Side-chain substitutions in a nanobody directed at a LysR family regulator

The target is a LysR family transcriptional regulator from Klebsiella pneumoniae.

Target sequence, possibly a single domain of the protein: MQMNLFENIKIFIEIVDAGSFAQAAENLQIHRPAVTKALQQLEQESGVRLLQRTTRRLYLTPEGEEFLSSQQTVALPGRRTAGVVRAGPADPRSAAR

Starting nanobody, numbered sequentially along the chain: QVQLQESGGGLVQPGGSLRLSCAASGRIFGILLMSWFRQAPGKEREFVAVAIARGSHTFYADSVQGRFTVSRDDAKNTVYLQMNSLKPEDTAVYYCAIVSYVFGHGYTEYWGQGTQVTVSS

Computed backbone of the complex, before any changes:
Amino acid sequence: MQMNLFENIKIFIEIVDAGSFAQAAENLQIHRPAVTKALQQLEQESGVRLLQRTTRRLYLTPEGEEFLSSQQTVALPGRRTAGVVRAGPADPRSAAR
Amino acid sequence: QVQLQESGGGLVQPGGSLRLSCAASGRIFGILLMSWFRQAPGKEREFVAVAIARGSHTFYADSVQGRFTVSRDDAKNTVYLQMNSLKPEDTAVYYCAIVSYVFGHGYTEYWGQGTQVTVSS
Repeated sequence: MQMNLFENIKIFIEIVDAGSFAQAAENLQIHRPAVTKALQQLEQESGVRLLQRTTRRLYLTPEGEEFLSSQQTVALPGRRTAGVVRAGPADPRSAAR
Repeated sequence: QVQLQESGGGLVQPGGSLRLSCAASGRIFGILLMSWFRQAPGKEREFVAVAIARGSHTFYADSVQGRFTVSRDDAKNTVYLQMNSLKPEDTAVYYCAIVSYVFGHGYTEYWGQGTQVTVSS
């Protein structure tokens, strides 16, 4: 758990930046199941759902947005959000893939 | 360029306490994690503790749970590690690490130079 926590957070960030689990796995050069496991472990440890998937898109939950939020210095949203959008209230319908 | 400076290390007897500090200089946008790692002679660097953004979540390695407390002062870009009930097994160089994340720009790791902690009678 301890060593995995730091790595799981890095993997979560890559899922968000890449917009998909598959692309994150490719970028990190790890297998897709490891990406899914990392997110599941992080959500278990945090007690909240961080991402939500629909049939068309991957969404940050409000808790996921809060988790990634930095202090007043987070002011530079980028262009890497095509596959991941801001979600409404959390819905634990995401599936491990 | 961002630089991390650890301080507070030293020699202490078993059962003693130390408080480490790590201050970031320079401009860091989007600080997400402020954390501590350690490396004992001949061993790989291992995770010790982390304070996640806004300080609402802290996590500890099992070996230090209940003895160490991580905290952060975001106004000063500083992370602290209060180490109590120190054991000889805690002897290591302690490194500060900061992860920043800016949505759309990715994430960056910053590492300090380390401060020596020695626990011996």

All structures are computed, and every statement about binding is inferred from them rather than measured.

The first step, G30S+L32N+F59L, alters Gly30 and Leu32 in the binder's CDR1 and Phe59 in CDR2. Their contacts are unknown, because the starting nanobody cannot be placed reliably on the target. The change leaves predicted affinity about the same. The variant is not reliably placed either, and the starting sequence remains the template, the best design so far on which each step is built.

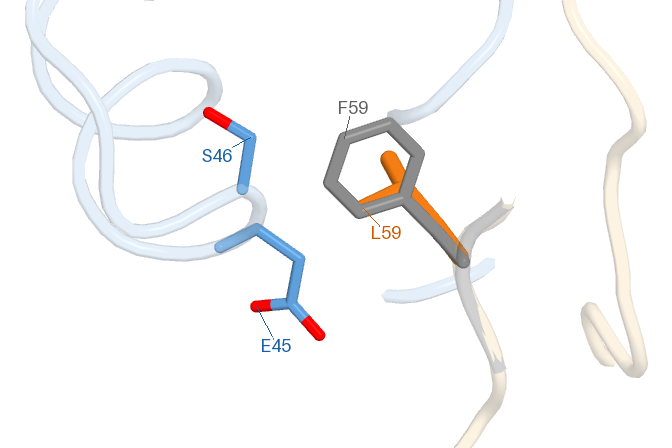
F59L near target Glu45 and Ser46, with the template laid onto the variant's pose; old side chains are gray, new ones orange and target residues blue. Only one of the repeated predictions is pictured each time, with dashes for its possible hydrogen bonds; the text counts only contacts that most of the models share.

F59R+G104Q+Y107Q puts polar side chains in place of Phe59 in CDR2 and Gly104 and Tyr107 in CDR3, again with no known contacts. The variant is predicted to bind more weakly than the template and is set aside. Losing two aromatic rings may reduce the surface available for burial, but there is no dependable structure to confirm this.

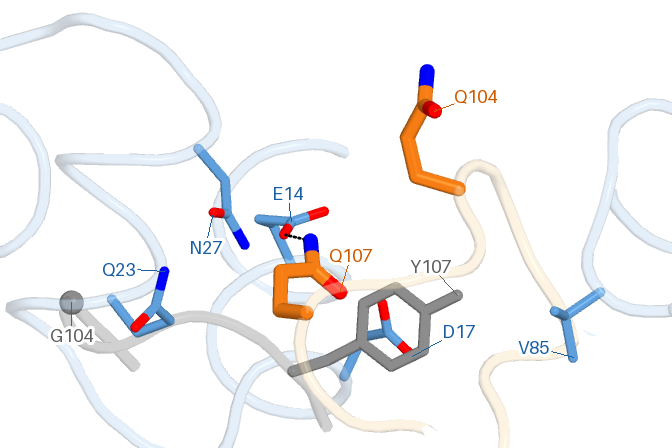
Y107Q and G104Q near target Glu14, Asp17, Gln23, Asn27 and Val85, with the template laid onto the variant's pose.

I28T exchanges Ile28 in CDR1, whose surroundings are likewise undefined, for a smaller, polar residue. Judged against the template, the variant's modelled hold on the target is firmer, and it becomes the new template. The binder now adopts a defined pose, yet Thr28 has no consistent partner on the target, so direct contacts do not explain the gain.

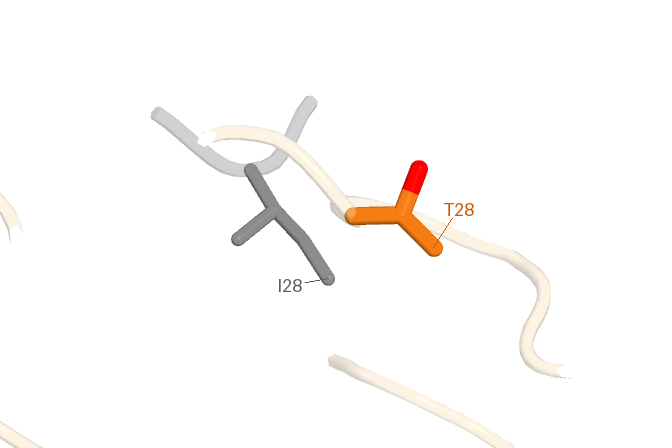
I28T, with no target residue near enough to be drawn.

S56K+Y101I+F103N replaces Ser56 in CDR2, which grazes target Glu66, and two CDR3 aromatics. Tyr101 rests on target Ile13, and Phe103 lies against target Leu76, Pro77, Arg86 and Ala87. The change greatly decreases predicted affinity and is discarded. No reliable pose remains, plausibly because the smaller residues cannot reproduce the packing of the rings, although Lys56 may also contribute.

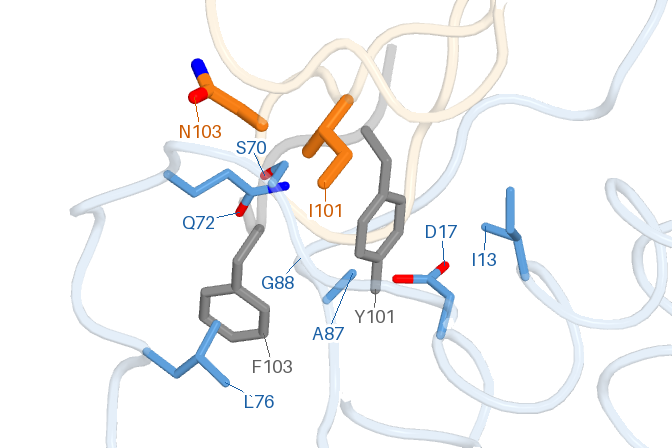
F103N and Y101I laid onto the template's pose, near target residues including Ile13, Asp17, Leu76 and Ala87.

Y107R acts on Tyr107 in CDR3, which lies against target Lys10 and Ile13. Compared with the template, the variant is expected to bind far more weakly, so tyrosine stays. The binder can no longer be placed with confidence. A ring suits the nonpolar surface of isoleucine and the lysine stem, whereas arginine probably covers it poorly and brings a like charge close to target Lys10.

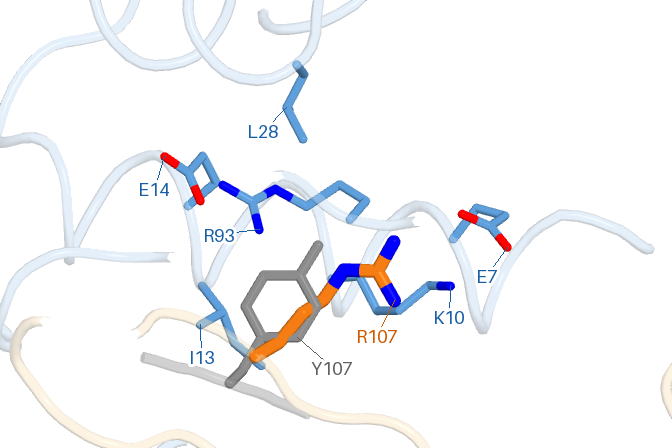
Y107R laid onto the template's pose, near target residues including Glu7, Lys10, Ile13 and Glu14.

I52V shortens Ile52 in CDR2, a neighbour of target Phe67, by one carbon. The variant's computed hold is firmer than the template's, and the substitution is carried forward. Val52 still meets Phe67, while new contacts form between binder Phe47 and target Phe6, binder Phe59 and target Ile9, and binder Tyr101 and target Asp17. The smaller side chain may let the whole binding face settle closer.

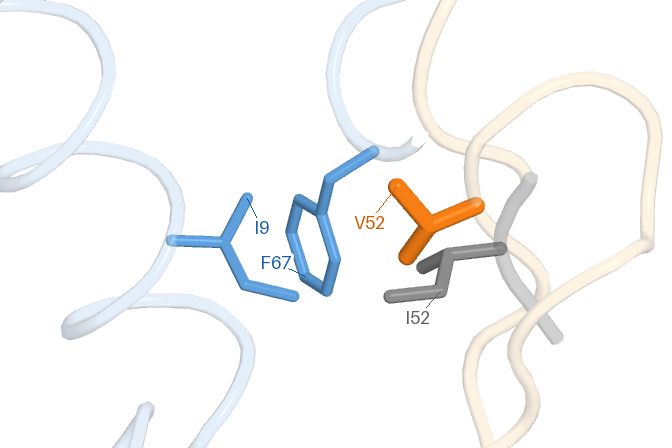
I52V beside target Ile9 and Phe67.

L32G+F59V+G106T involves all three binder loops. Leu32 touches target Ile13 and Leu68, Phe59 sits among target Leu5, Ile9, Glu45, Ser46 and Phe67, and the backbone of Gly106 forms a hydrogen bond with target Asp17. The change sharply lowers predicted affinity, and the template stands. The variant has no dependable pose. Two hydrophobic side chains are cut back and threonine may distort a turn that glycine permits, but these effects cannot be separated.

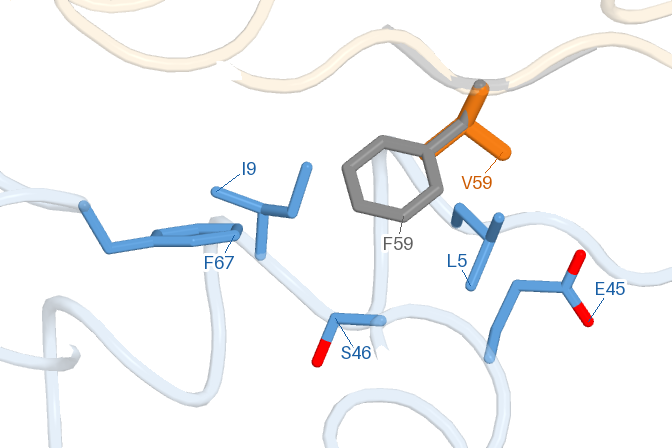
F59V laid onto the template's pose, among target Leu5, Ile9, Glu45, Ser46 and Phe67.

A53S+R54D+H57F remodels CDR2. Ala53 and His57 both touch target Phe67, and His57 also hydrogen bonds to target Glu66. Arg54 lies along target Ser69 and Ser70, bonding to the backbone of the latter. The variant is predicted to bind more tightly and becomes the template. Ser53 now forms a hydrogen bond with the backbone of target Glu66, Asp54 only brushes Ser70, and Phe57 covers Glu66 and Phe67. The new hydroxyl bond is a plausible source of the gain, although it is not tested alone here.

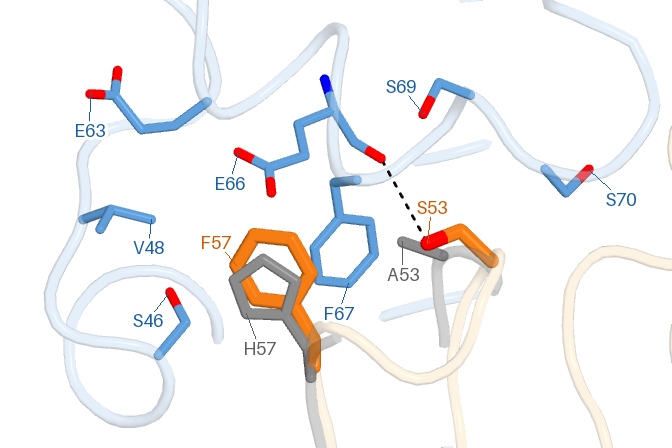
A53S and H57F near target residues including Glu66, Phe67, Ser69 and Ser70.

T28A trims Thr28 in CDR1, which has no stable contact with the target. The modelled hold is neither appreciably firmer nor looser, and threonine is retained. Ala28 makes only glancing contact with target Gln72, Thr73 and Val74, consistent with a peripheral position that accepts either small residue.

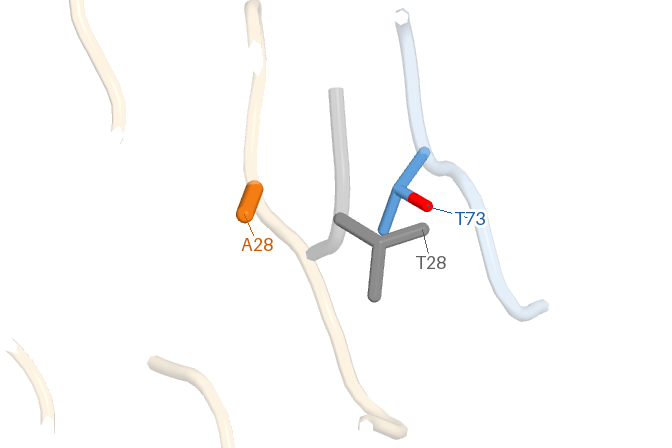
T28A near target Thr73, with the template laid onto the variant's pose.

F103E places an acid at Phe103 in CDR3, which in this template rests on target Thr81. The substitution decreases predicted affinity and is not kept. Glu103 finds no lasting partner, and the pose shifts. Binder Tyr101 leaves target Ile13 and Asp17, Ser53 moves its hydrogen bond from the backbone of target Glu66 to that of Ser69, and binder Asp62 bonds to the backbone of target Met1. The ring may therefore help to seat CDR3 as a whole.

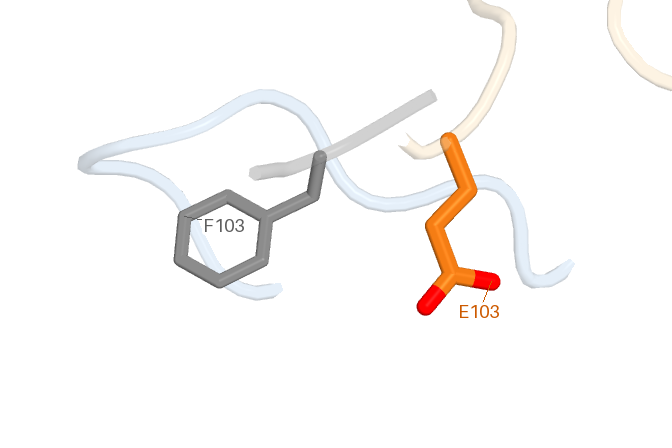
F103E, with the template laid onto the variant's pose and no target residue near enough to be drawn.

S53Y enlarges Ser53, the CDR2 residue bonded to the backbone of target Glu66. Relative to the template, the variant is expected to bind more weakly, so serine stays. Tyr53 leans on target Ser69, and the hydrogen bond is gone. Both residues carry a hydroxyl, but tyrosine probably holds it too far out to reach the same backbone.

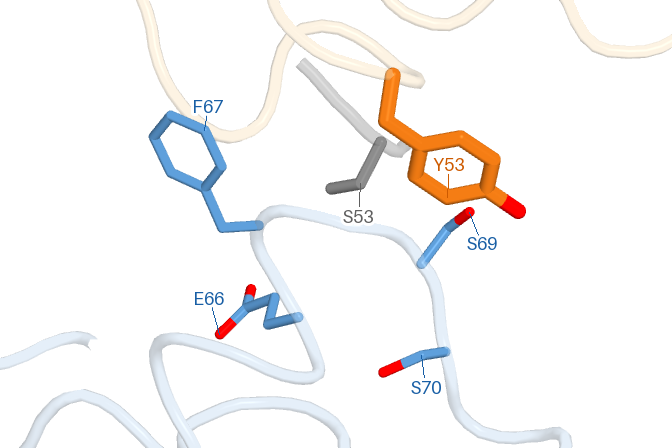
S53Y beside target Glu66, Phe67, Ser69 and Ser70.

F57H restores histidine in CDR2, where Phe57 covers target Glu66 and Phe67. The computed hold is about as firm as that of the template, which keeps phenylalanine. His57 still contacts target Phe67, so either ring appears adequate. This suggests that the earlier CDR2 gain owes more to A53S, R54D or both.

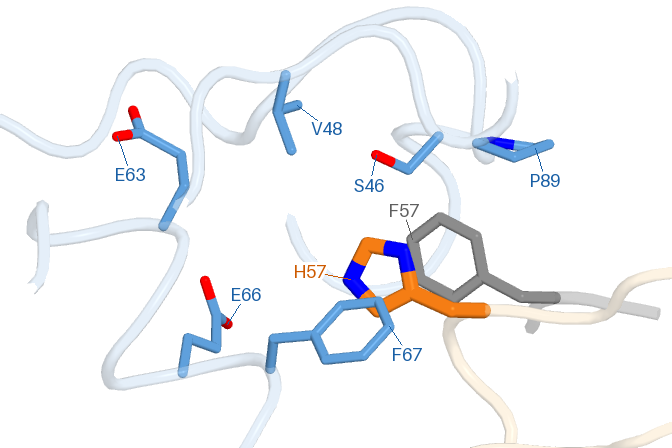
F57H near target residues including Ser46, Val48, Glu66 and Phe67.

L33A+V99I+E109D alters Leu33 in CDR1, which touches target Phe6 and Ile9, and two CDR3 residues. Val99 meets target Phe6 and Lys10, and Glu109 lies against that lysine and forms a salt bridge with it. The change increases predicted affinity, and all three substitutions enter the template. Ala33 only skims Ile9, whereas Ile99 spans Phe6, Ile9 and Lys10, and Asp109 keeps the salt bridge while touching Phe6. Binder Ala97 and Val50 gain contacts with target Phe6 and Ile9 respectively, as binder Phe47 and Phe59 lose them. Moving bulk from position 33 to 99 may give a closer fit around this target helix.

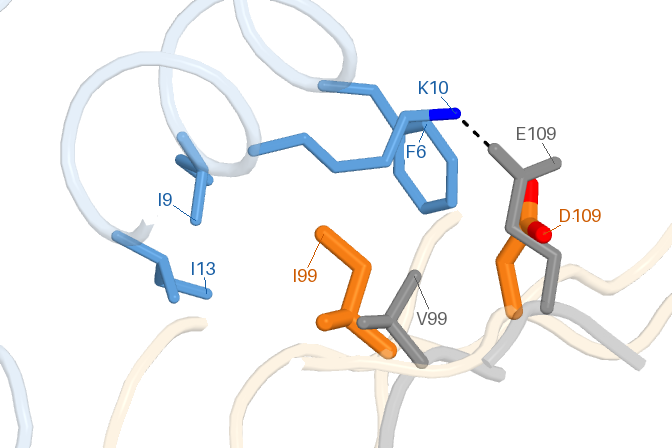
V99I and E109D against target Phe6, Ile9, Lys10 and Ile13.

F29W+F59V+Y107F changes one aromatic in each loop. Phe29 grazes target Gln72, Phe59 contacts target Leu5, Glu45, Ser46 and Phe67, and Tyr107 lies on target Lys10 and Ile13. The variant is predicted to bind more weakly than the template and is dropped. Trp29 rests on Gln72, Phe107 keeps both partners and binder Phe57 gains target Val48, but Val59 reaches only Leu5 and Glu45. Reduced packing at position 59 is the most visible candidate for the loss, though it is not isolated.

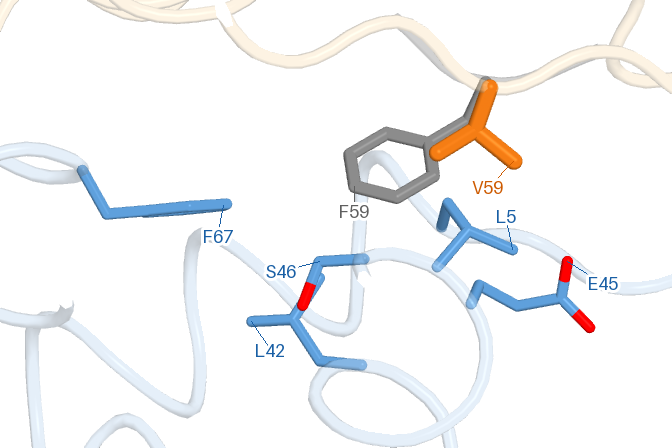
F59V among target Leu5, Leu42, Glu45, Ser46 and Phe67.

F29L+Y101S+G106K again replaces Phe29, at the edge of target Gln72, along with two CDR3 residues. Tyr101 contacts target Ile13, Asp17 and Leu68, and both it and the Gly106 backbone hydrogen bond to Asp17. The modelled hold is far looser, and the template is unchanged. No trustworthy pose remains. Serine is probably too short to stand in for tyrosine, and lysine may disturb the loop around target Asp17.

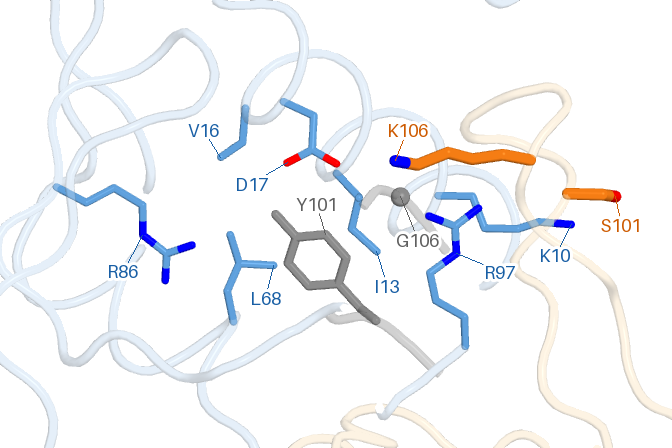
Y101S and G106K laid onto the template's pose, near target residues including Lys10, Ile13, Asp17 and Leu68.

V52T+Y101R+F103Y alters Val52 in CDR2, which touches target Phe67, and the CDR3 pair Tyr101, on target Ile13, Asp17 and Leu68, and Phe103, now on target Val16 and Arg86. The change greatly reduces computed affinity and is rejected. The variant cannot be placed reliably. Arginine could in principle pair with Asp17, but all three substitutions add polarity against partly hydrophobic surfaces, which may cost more than such a pair returns.

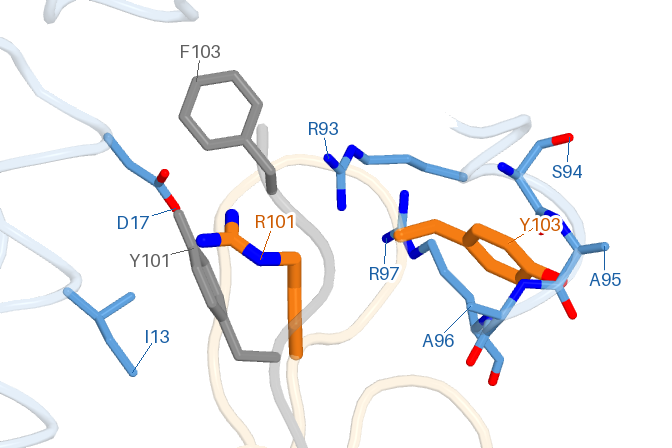
Y101R and F103Y laid onto the template's pose, near target residues including Ile13, Asp17, Arg93 and Arg97.

F29D puts a charge at Phe29 in CDR1, whose only contact is a light one with target Gln72. The variant is expected to bind more weakly than the template, so phenylalanine stays. Asp29 brushes target Ser70 and Gln71, while binder Tyr101 loses its contacts with target Ile13 and Asp17, including the hydrogen bond. Phe29 may thus act indirectly, by supporting the arrangement of the loops.

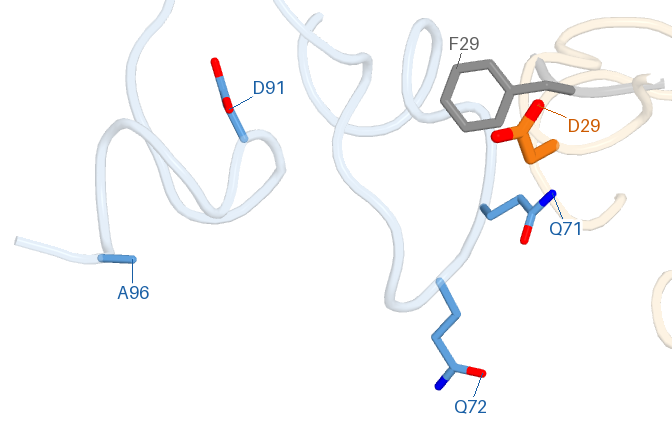
F29D near target Gln71, Gln72, Asp91 and Ala96.

D109E lengthens Asp109 in CDR3, which touches target Phe6 and pairs with target Lys10. The predicted hold is essentially unchanged, and the template keeps aspartate. Glu109 preserves the salt bridge and lies against both target residues. Either acid seems to serve, which points to L33A, V99I or both as the source of the earlier gain.

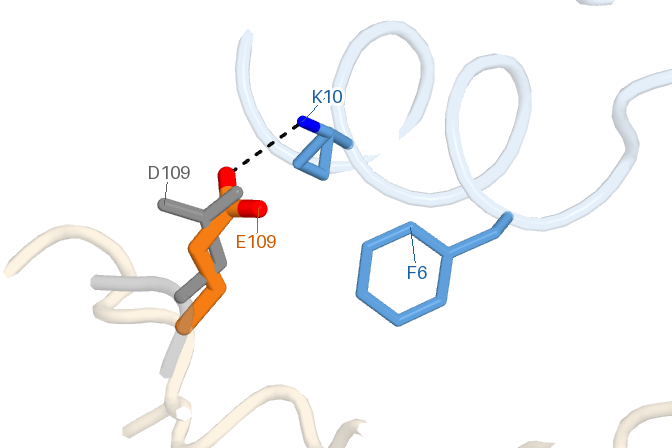
D109E beside target Phe6 and Lys10.

F57L+Y101V+G104D replaces Phe57 in CDR2, which covers target Ser46, Glu66 and Phe67, and two CDR3 residues that hydrogen bond to target Asp17. Gly104 does so through its backbone, and Tyr101 also contacts target Ile13 and Leu68. The change strongly decreases predicted affinity and is not adopted. Leu57 retains only Phe67, Val101 meets target Leu76 instead, and Asp104 has no stable partner. Binder Ser53 gains a bond to the backbone of target Phe67, but binder Phe103 loses target Arg86. The loss probably reflects CDR3 disengaging from Asp17, which the new acid may also repel.

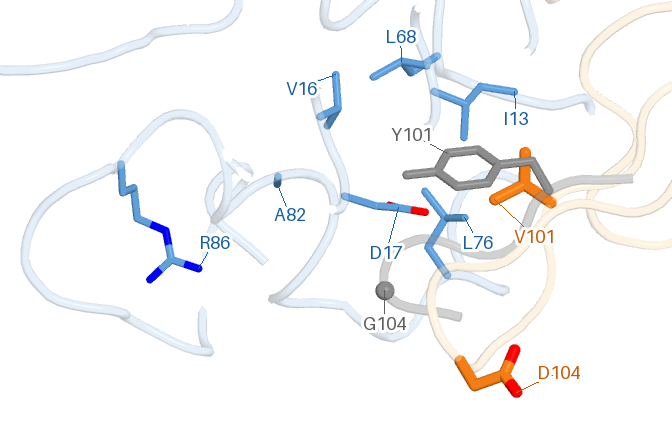
Y101V and G104D near target residues including Ile13, Asp17, Leu68, Leu76 and Arg86.

The best design overall is therefore I28T+L33A+I52V+A53S+R54D+H57F+V99I+E109D. It is predicted to bind far more tightly than the starting nanobody, and its interface is modelled with confidence.

Its sequence is: QVQLQESGGGLVQPGGSLRLSCAASGRTFGILAMSWFRQAPGKEREFVAVAVSDGSFTFYADSVQGRFTVSRDDAKNTVYLQMNSLKPEDTAVYYCAIISYVFGHGYTDYWGQGTQVTVSS

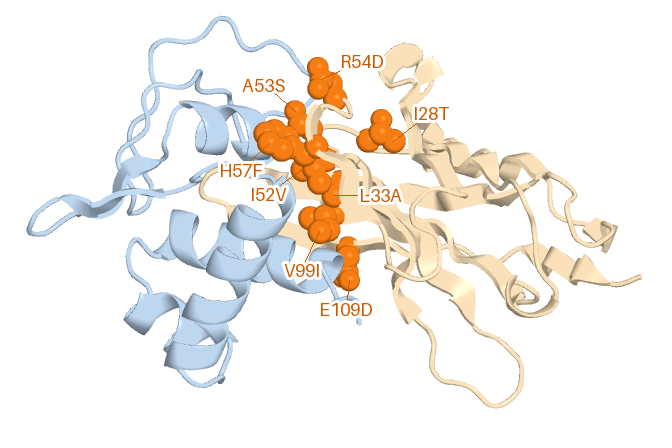
The whole final complex, with the target in pale blue, the binder in pale orange and the side chains that differ from the start as orange spheres.

The predictions favor a binder that covers the target helix bearing Phe6, Ile9, Lys10 and Ile13 with closely fitted nonpolar side chains. Binder Ser35, Phe37, Ala97 and Ile99 surround target Phe6, binder Val50 and Ile99 meet target Ile9, and binder Leu32, Tyr101 and Tyr107 enclose target Ile13. Two charged target residues add polar anchors. Lys10 pairs with either acid at binder position 109, and Asp17 receives hydrogen bonds from binder Tyr101 and the backbones of Gly104 and Gly106. Around target Phe67, the models favor a compact valine at binder position 52, a small hydrogen-bonding residue at 53, either phenylalanine or histidine at 57, and probably a full phenylalanine ring at 59.

The clearest changes to avoid are charges in place of binder aromatics, since Asp29, Glu103 and Arg107 each lower predicted affinity on their own. Every variant that replaces Tyr101, Gly104 or Gly106 also fares worse, although always in combination with other substitutions. The predictions thus favor keeping the rings and glycines of CDR3 and making modest adjustments of size around them.